The target is a SiaC family regulatory phosphoprotein domain-containing protein from Cytophagales, possibly a single domain of it: MKSIFIKQTNKSPEVNFNYDTGELKITGNSLVQNSYEFYTPLLEWIDDYVRAPKAKNTKVYIKVVYFTTDASGFFIKILKRLEQLAMANHLVIIKWYYEEGDVDMRETISMFKSLVPQLNLEPIVVKEVF

The starting binder is an antibody Fv: VH: EVQLQQSGPELVQPGASVKISCKTSGYFFTFYRMHWVKQSHGKSLEWIGGIKLGDGETSYKQSFKDKATLTVDKSSSTAYMELNSLTSEDSAVYYCATSLLEYWGQGTLVTVSA VL: DILLTQSPAILSVSPGERVSFSCRASQSVRFVLHWFQQRINGSPRLLIEYVDGLESGIPSRFSGSGSGTDFTLTINSVESEDIADYYCQQNYGEVYTFGSGTKLEIK

Modelled complex:
Amino acid sequence: MKSIFIKQTNKSPEVNFNYDTGELKITGNSLVQNSYEFYTPLLEWIDDYVRAPKAKNTKVYIKVVYFTTDASGFFIKILKRLEQLAMANHLVIIKWYYEEGDVDMRETISMFKSLVPQLNLEPIVVKEVF
Amino acid sequence: EVQLQQSGPELVQPGASVKISCKTSGYFFTFYRMHWVKQSHGKSLEWIGGIKLGDGETSYKQSFKDKATLTVDKSSSTAYMELNSLTSEDSAVYYCATSLLEYWGQGTLVTVSA
Amino acid sequence: DILLTQSPAILSVSPGERVSFSCRASQSVRFVLHWFQQRINGSPRLLIEYVDGLESGIPSRFSGSGSGTDFTLTINSVESEDIADYYCQQNYGEVYTFGSGTKLEIK
């Protein structure tokens, strides 16, 4: 199974999913016109990963300041898959970085946390995400 | 908002072949797989196989390897399934579905007349 | 191939009742188990992915549970629009398989 890398653009995040290390990174803003097209390959990758992870632990790093409403649905789908992996005795830690004073993102992370209560989703406040 | 539009019903004779189309709309074609599923009257769903839309790589359930051929036409965003050497056991509704089985076509009824 | 056996084949209930659909796998599929609804003359509709992940637009009266070989779909309070066939599906193995199906009827 291969790792996936997508270069950041003005409208889309950088994506770096490493199969061998279990380190999954999403960095940047999600302003893509077609979220289904952008995120479906990532969900397919996640499906293959959670079925047979190589790494013993999974560490996820999310550095996103803004994403569209339709993109939020795909983040939820990723989190639900990772929640199931965590419930199957695989350590999953998700660090979601957000800026001090970004109330909208803080509340969004809190809402996601309520949707995936078995997942270790850690909000990390910083001065600047990027 | 992905929509899959399949070709219309087919009435065919035993021994013939049929080619079913599945055209996608509201969706860019390059990043996902299309699945094909059979449902005989009053029976459950049976996965036939899938095709990667970007490179044409196929996978099949063993029982369908000699029955079905999956292809794609990237320029028209259309996936195809050809069924050969038709028998009455091939009479069914056939569906196409997207990568995660989240969007389904309306189904194509194939009737093999004796 | 991983066989999925659903029981019972037919559930007949009154509106407002709680119902549960059982799906048993011939070998472990861990959590790679999904649920579909199919209304008469309709295409299959994804309800739940990965055991308990409710699809967008699916009413909250639907829920899922289980792991390994034993899985359950529950409708907390059945409505008339829920009349349909229900299928479990797995893709933990290389070959996707669907369950035998359970038909929900309203008395």
């Amino acid at each position: 199974m291969k790792s996936i890398f997508i270069k950041q653009t003005n409208k889309s995040p950088e994506v770096n999913f490493n199969y061998d290390t279990g380190e999954l990174k999403i960095t940047g803003n999600s302003l893509v016109q077609n979220s289904y097209e952008f995120y479906t390959p990532l969900l397919e990758w996640i499906d293959d990963y959670v079925r047979a992870p190589k790494a013993k632990n999974t560490k996820v790093y999310i550095k996103v300041v803004y994403f569209t409403t339709d993109a939020s649905g795909f983040f939820i789908k990723i989190l639900k898959r990772l929640e199931q992996l965590a419930m199957a005795n695989h350590l999953v830690i998700i660090k979601w970085y957000y800026e001090e004073g970004d109330v909208d993102m803080r509340e969004t992370i809190s809402m996601f946390k309520s949707l995936v209560p078995q997942l270790n989703l850690e909000p990390i406040v910083v001065k600047e995400v990027f | 908002e992905v929509q899959l539009q399949q070709s219309g019903p087919e009435l065919v004779q035993p021994g013939a072949s049929v080619k079913i189309s599945c055209k996608t709309s509201g969706y860019f074609f390059t990043f996902y797989r299309m699945h094909w599923v059979k449902q005989s009257h009053g029976k459950s769903l049976e996965w036939i196989g899938g095709i990667k839309l970007g490179d044409g790589e196929t996978s099949y359930k063993q029982s369908f390897k000699d029955k079905a051929t999956l292809t794609v036409d990237k320029s028209s965003s259309t996936a195809y399934m050809e069924l050969n050497s038709l028998t009455s056991e091939d009479s069914a509704v056939y569906y196409c579905a997207t990568s995660l089985l989240e969007y389904w076509g309306q189904g194509t009824l194939v009737t093999v007349s004796a | 191939d991983i066989l999925l056996t659903q029981s019972p084949a037919i559930l007949s209930v009154s509106p407002g009742e709680r119902v549960s659909f059982s799906c048993r796998a011939s070998q472990s599929v861990r959590f790679v188990l999904h649920w579909f609804q199919q209304r008469i003359n309709g295409s299959p509709r994804l309800l739940i992915e990965y055991v308990d992940g409710l699809e967008s637009g699916i009413p909250s009266r639907f829920s899922g549970s289980g792991s390994g070989t034993d899985f359950t779909l529950t409708i907390n309070s059945v409505e008339s629009e829920d009349i349909a066939d229900y299928y479990c599906q797995q893709n933990y193995g290389e070959v996707y398989t669907f369950g035998s199906g359970t038909k929900l009827e309203i008395k």

The site is largely helical. It runs from the target's loop residue Asn34 along Tyr36, Glu37, Thr40, Pro41, Leu43, Glu44, Asp47, Val50 and Arg51, and also includes Lys77, Lys80, Arg81 and Gln84. Binder residues are marked VH or VL and numbered sequentially along each chain; unmarked residues are the target's.

All structures and binding effects described here are predictions, not measurements. Each candidate is compared with the template, the best design so far, which is initially the starting Fv.

## Candidate 1

The edits are VH Phe28 to Asn, VL Tyr50 to Lys and VL Val51 to Asn. VH Phe28 rests against Asn34, and VL Val51 grazes Gln84. VL Tyr50 lies against Asp47 and Arg81, hydrogen-bonding to Asp47 and, through its backbone, to Gln84. The combination is computed to be strongly unfavorable. No reliable binding pose emerges, so the edits' roles cannot be separated.

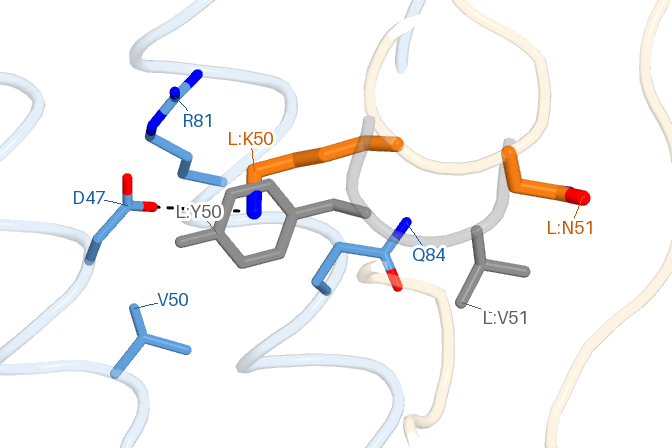
VL Tyr50 to Lys and VL Val51 to Asn near Asp47, Val50, Arg81 and Gln84, with old side chains gray, new ones orange and target residues blue. Throughout, dashed lines are the polar contacts of just the one model drawn; a bond that most other predictions lack is treated as absent in the text.

## Candidate 2

VH Thr98 to Pro alters a CDR-H3 residue that brushes Tyr36. The edit is computed to be unfavorable. Proline makes no stable target contact, and VL Arg30 loses its hydrogen bond to the Val50 backbone. The rigid ring may distort the base of CDR-H3.

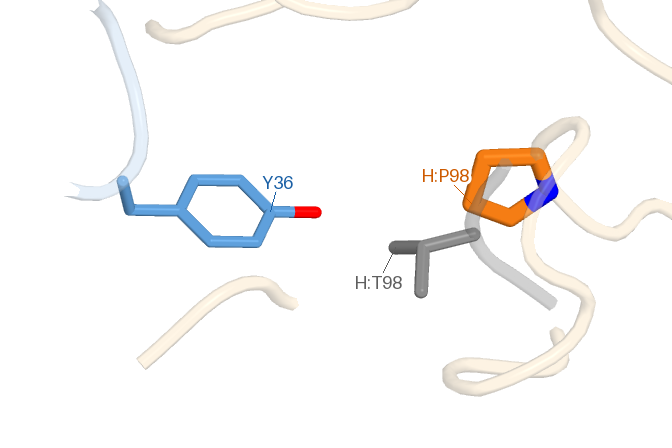
VH Thr98 to Pro beside Tyr36.

## Candidate 3

VL Asn91 to Ser shortens a CDR-L3 residue whose backbone hydrogen-bonds to Arg51. The computed effect is neutral, and the template stays. Serine keeps the bond, which needs no particular side chain.

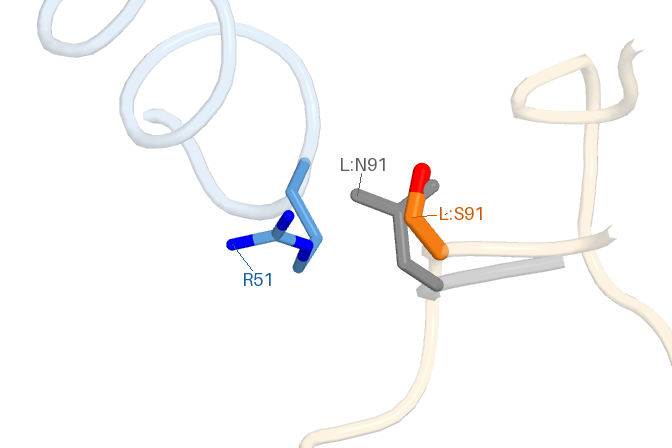
VL Asn91 to Ser beside Arg51.

## Candidate 4

VH Phe28 to Thr replaces the CDR-H1 ring resting against Asn34. This is computed to be favorable and becomes the template. Threonine hydrogen-bonds to Glu37, suggesting that a small polar residue suits this polar edge better than a hydrophobic ring.

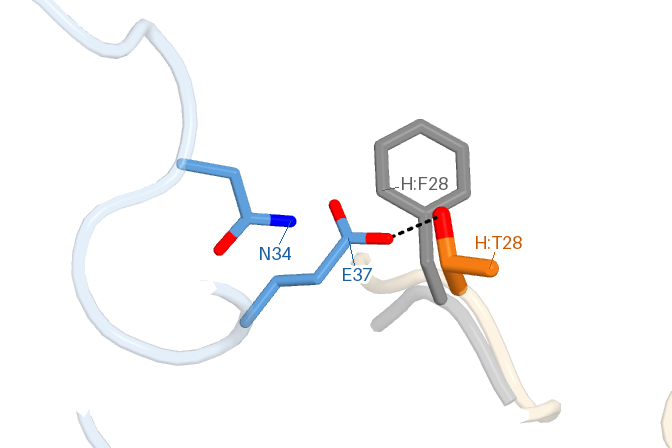
VH Phe28 to Thr near Asn34 and Glu37.

## Candidate 5

This candidate combines VH Ser99 to His, VL Arg30 to His and VL Glu49 to Pro. VH Ser99 hydrogen-bonds to Glu44, VL Arg30 bonds to the Arg51 backbone, and the framework residue VL Glu49 forms salt bridges with Lys77 and Arg81.

Together they are computed to be strongly unfavorable. VH His99 touches Glu44 and bonds to Asp47, but both edited VL positions disengage. VH Leu100 leaves Leu43, and VH Glu102 trades its Tyr36 hydrogen bond for a salt bridge with Lys77. Removing the acid facing the basic patch may contribute, though no edit is isolated.

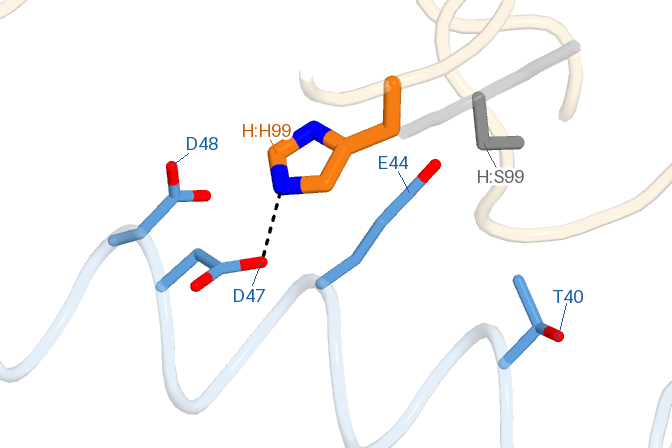
VH Ser99 to His near Thr40, Glu44, Asp47 and Asp48.

## Candidate 6

VH Phe31 to Asn removes a CDR-H1 ring lying on Glu37 and Pro41. The edit is computed to be favorable and is carried forward. Asparagine only skims Glu44, and VH Tyr27 leaves Asn34, so contacts do not explain the gain. An amide may simply be better tolerated among these acids.

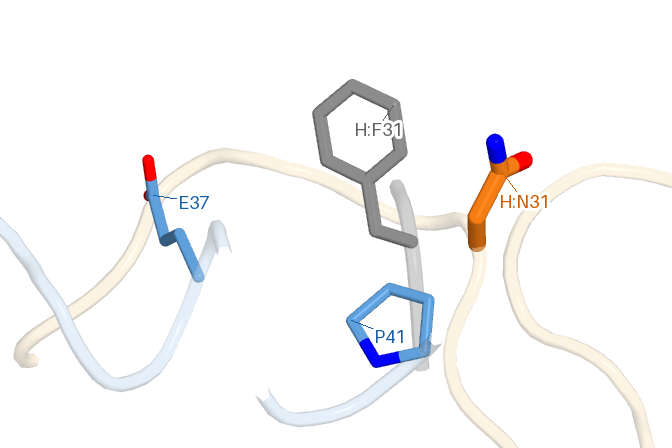
VH Phe31 to Asn near Glu37 and Pro41.

## Candidate 7

The edits are VH Tyr32 to His, VL Val32 to Phe and VL Gly53 to Ser. VH Tyr32 covers Tyr36, Glu37, Thr40 and Pro41 and hydrogen-bonds to the Glu37 backbone. VL Val32 has no stable target contact, while VL Gly53 grazes Lys80.

Computed to be favorable, the set becomes the template. VH His32 and VL Ser53 preserve their predecessors' contacts, and VL Phe32 now packs against Asp47, Val50 and Arg51. VH Thr98 gains a hydrogen bond to Tyr36, while VL Phe31 leaves Leu85 and Ala88 and VL Tyr50 loses its bond to Gln84. The added packing is a plausible benefit, but the credit belongs to the set.

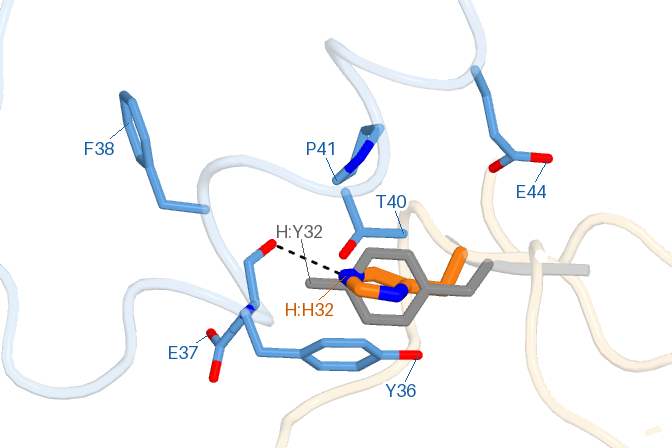
VH Tyr32 to His among Tyr36, Glu37, Phe38, Thr40, Pro41 and Glu44.

## Candidate 8

VL Asn91 to Glu puts an acid at the position whose backbone bonds to Arg51. The result is computed to be strongly unfavorable. That bond survives, but the carboxylate sits close to Asp47. VL Phe32 slips off Asp47, and VH Thr98 loses its bond to Tyr36. Charge repulsion is the likely cause, consistent with uncharged serine being tolerated.

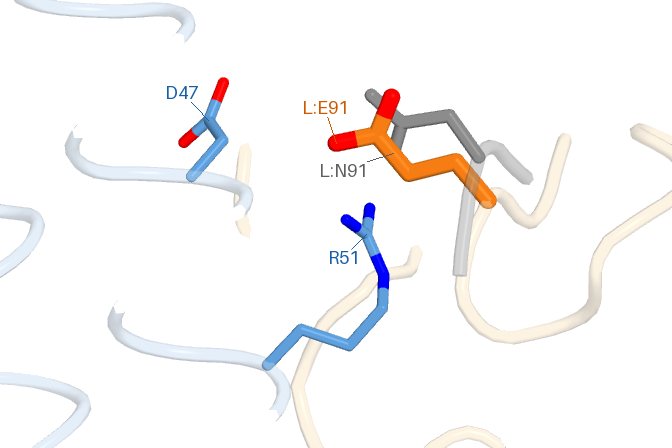
VL Asn91 to Glu near Asp47 and Arg51.

## Candidate 9

At the end of CDR-H3, VH Tyr103 to Thr replaces a ring packed against Tyr36. The change is computed to be unfavorable. Threonine makes no lasting contact, and the bond from VH Thr98 to Tyr36 disappears. Threonine is probably too short to help enclose the target's ring.

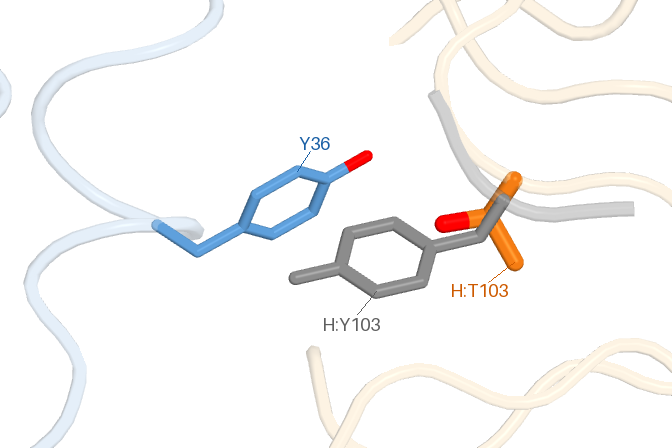
VH Tyr103 to Thr beside Tyr36.

## Candidate 10

VL Tyr92 to Arg changes the CDR-L3 residue lying against Arg51. A strongly unfavorable effect is computed. The packing gives way to a hydrogen bond from the binder's backbone to Arg51. An aromatic face suits arginine's flat, charged group, whereas another arginine probably offers poorer packing and some repulsion.

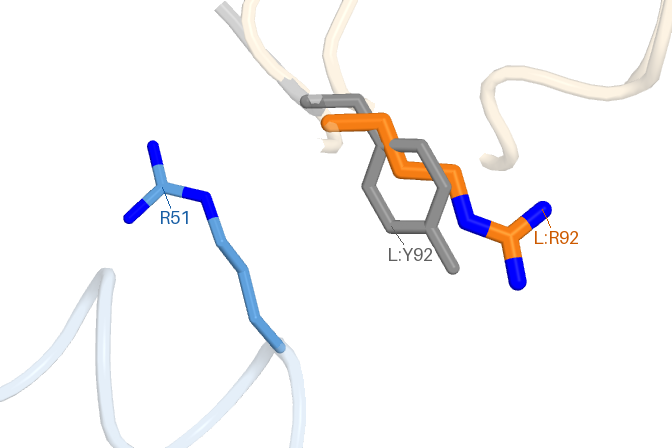
VL Tyr92 to Arg beside Arg51.

## Candidate 11

Here VL Phe31 to Met accompanies VL Glu49 to Asn and VL Tyr92 to Ile. The original residues respectively pack on Val50 and Gln84, form salt bridges with Lys77 and Arg81, and lie against Arg51.

The trio is computed to be strongly unfavorable. VL Met31 retains only Gln84, VL Asn49 just reaches Arg81, and VL Ile92 bonds to Arg51 through its backbone. Lost aromatic packing and lost charge pairing could both contribute.

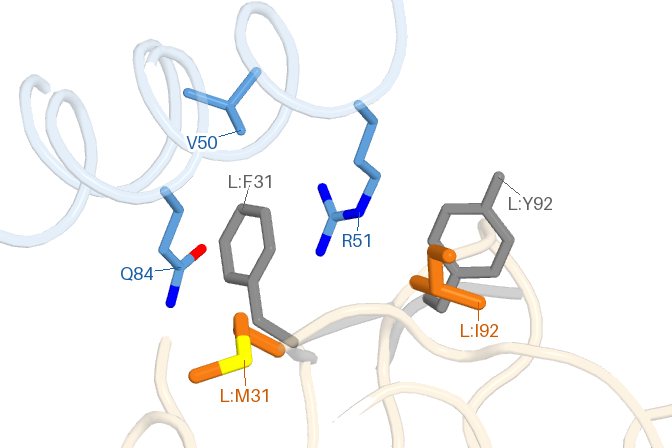
VL Phe31 to Met and VL Tyr92 to Ile near Val50, Arg51 and Gln84.

## Candidate 12

The edits are VH Gly26 to Arg, VH Leu100 to Val and VL Tyr50 to Glu. The VH Gly26 backbone bonds to Asn34, and VH Leu100 nestles against Thr40, Leu43 and Glu44. VL Tyr50 both packs against and hydrogen-bonds to Asp47 and Arg81.

This combination is computed to be strongly unfavorable and yields no dependable pose. Like the first candidate, it puts a charge at VL position 50, but the accompanying edits leave the cause uncertain.

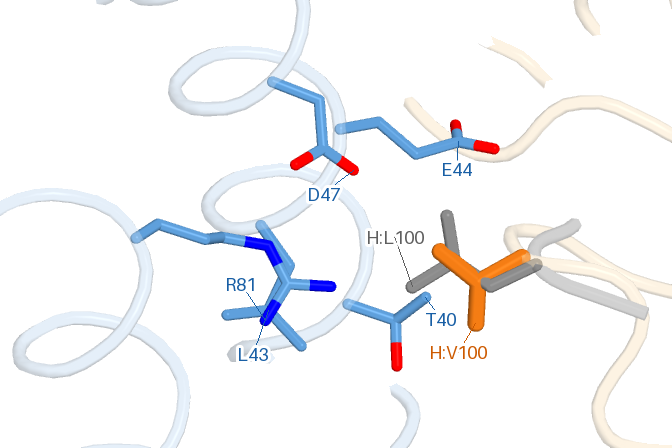
VH Leu100 to Val near Thr40, Leu43, Glu44, Asp47 and Arg81.

## Candidate 13

VL Tyr50 to Phe removes the hydroxyl from the CDR-L2 residue bonded to Asp47 and Arg81. The edit is computed to be neutral and is not retained. Phenylalanine loses the hydrogen bonds but still packs against both residues, suggesting that the ring matters more than the hydroxyl. VL Phe32 also leaves Asp47, while VL Phe31 regains Leu85.

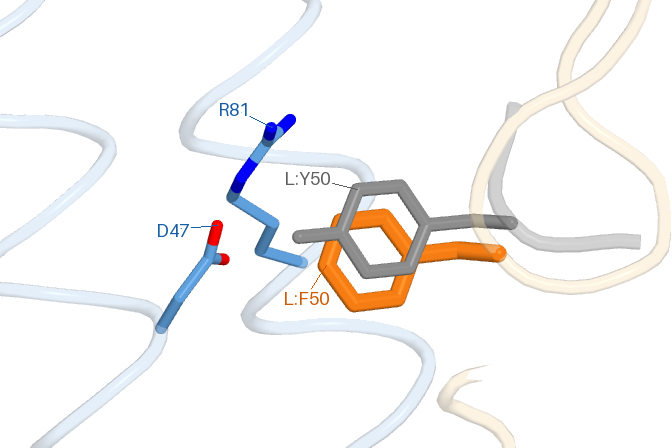
VL Tyr50 to Phe beside Asp47 and Arg81.

## Candidate 14

VL Phe32 to Tyr adds a hydroxyl to the CDR-L1 ring contacting Asp47, Val50 and Arg51. This is computed to be unfavorable. Tyrosine hydrogen-bonds to the target at Asp47 and Arg51 but no longer packs on Val50. The new bonds may not repay the cost of burying a polar group and losing hydrophobic contact.

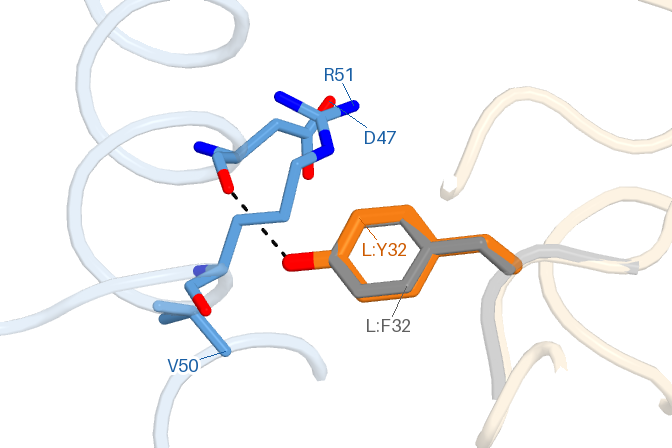
VL Phe32 to Tyr near Asp47, Val50 and Arg51.

## Candidate 15

VH His32 to Arg replaces the ring that spans Tyr36, Glu37, Thr40 and Pro41 and bonds to the Glu37 backbone. The computed outcome is strongly unfavorable. Arginine bonds to Thr40, keeps Pro41 and forms a salt bridge with Glu44, but abandons Tyr36 and Glu37. VH Gly26, Thr28 and Thr98 also lose hydrogen bonds. The long side chain apparently unsettles a region that either histidine or tyrosine can fill.

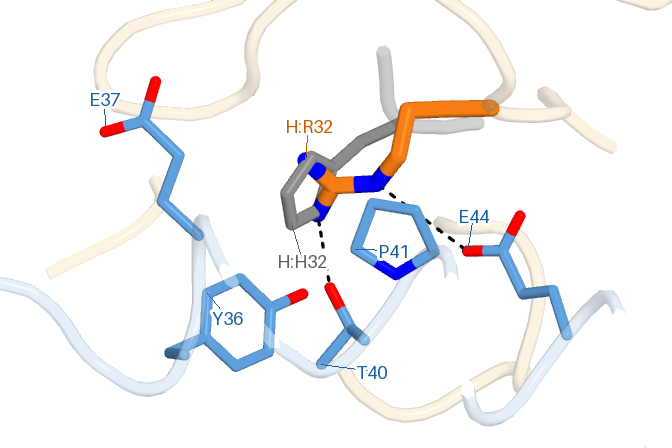
VH His32 to Arg among Tyr36, Glu37, Thr40, Pro41 and Glu44.

## Candidate 16

VL Ser53 to Thr joins VL Asn91 to Ser and VL Tyr92 to Arg. VL Ser53 grazes Lys80, while VL Asn91 and VL Tyr92 meet Arg51 through a backbone bond and packing, respectively. The set is computed to be strongly unfavorable. Threonine packs on Lys80, and both CDR-L3 residues make only backbone bonds to Arg51. VL Arg92 is the likeliest cause, given its large predicted penalty alone.

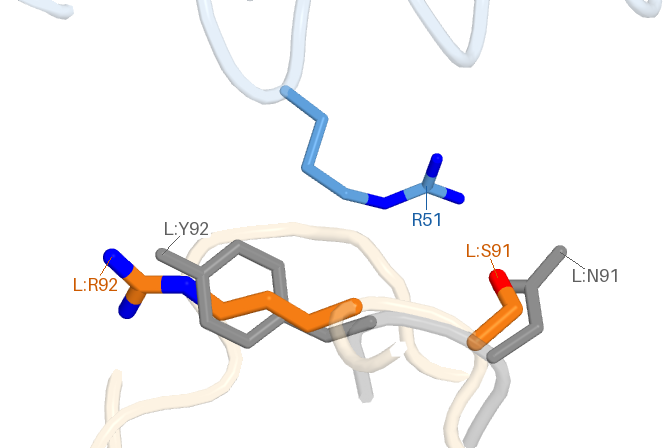
VL Asn91 to Ser and VL Tyr92 to Arg beside Arg51.

## Candidate 17

VL Arg30 to Met alters the CDR-L1 residue that hydrogen-bonds to the backbone of Val50 and Arg51. The effect is computed to be neutral, leaving the template unchanged. Methionine only brushes Val50 and Ala88, so those bonds appear dispensable.

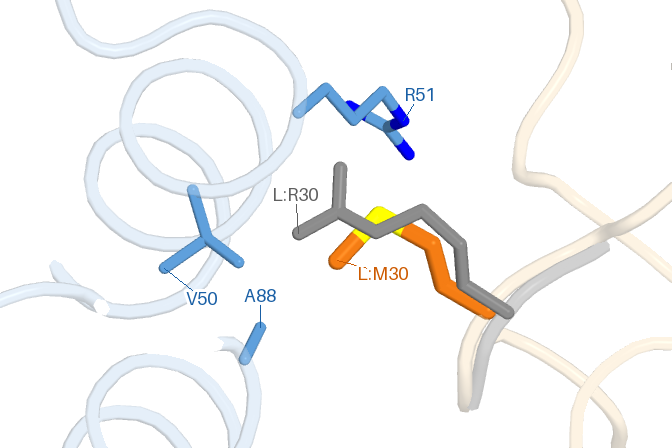
VL Arg30 to Met near Val50, Arg51 and Ala88.

## The final design

The best design is candidate 7, which carries VH Phe28 to Thr, VH Phe31 to Asn, VH Tyr32 to His, VL Val32 to Phe and VL Gly53 to Ser. Its interface is confidently modelled, and it is computed to be far more favorable than the start.

Its sequence is: VH: EVQLQQSGPELVQPGASVKISCKTSGYTFTNHRMHWVKQSHGKSLEWIGGIKLGDGETSYKQSFKDKATLTVDKSSSTAYMELNSLTSEDSAVYYCATSLLEYWGQGTLVTVSA VL: DILLTQSPAILSVSPGERVSFSCRASQSVRFFLHWFQQRINGSPRLLIEYVDSLESGIPSRFSGSGSGTDFTLTINSVESEDIADYYCQQNYGEVYTFGSGTKLEIK

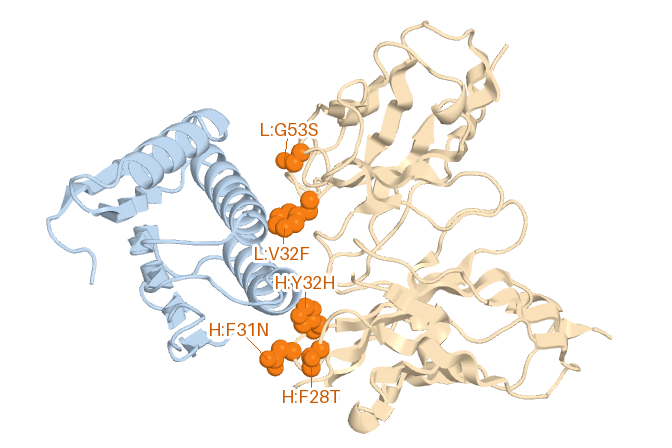
The final complex, with the target pale blue, the binder pale orange and the side chains that differ from the start as orange spheres.

## What the target wants

The predictions favor rings at the main packing positions: tyrosine at VH 103 against Tyr36, histidine at VH 32 over Tyr36 to Pro41, phenylalanine at VL 32 against Val50, and tyrosine at VL 92 against Arg51. VL 50 accepts tyrosine or phenylalanine against Asp47 and Arg81. Near Glu37, small polar residues at VH 28 and VH 31 are preferred to phenylalanine. VH Leu100 against Leu43 and VL Glu49 facing Lys77 and Arg81 also appear worth keeping, although neither is edited alone.

The predictions disfavor an acid at VL 91 near Asp47, arginine at VL 92 or VH 32, proline at VH 98, and an added hydroxyl at VL 32. Across these candidates, a new hydrogen bond or salt bridge is often predicted to be a poor exchange for a well-seated ring.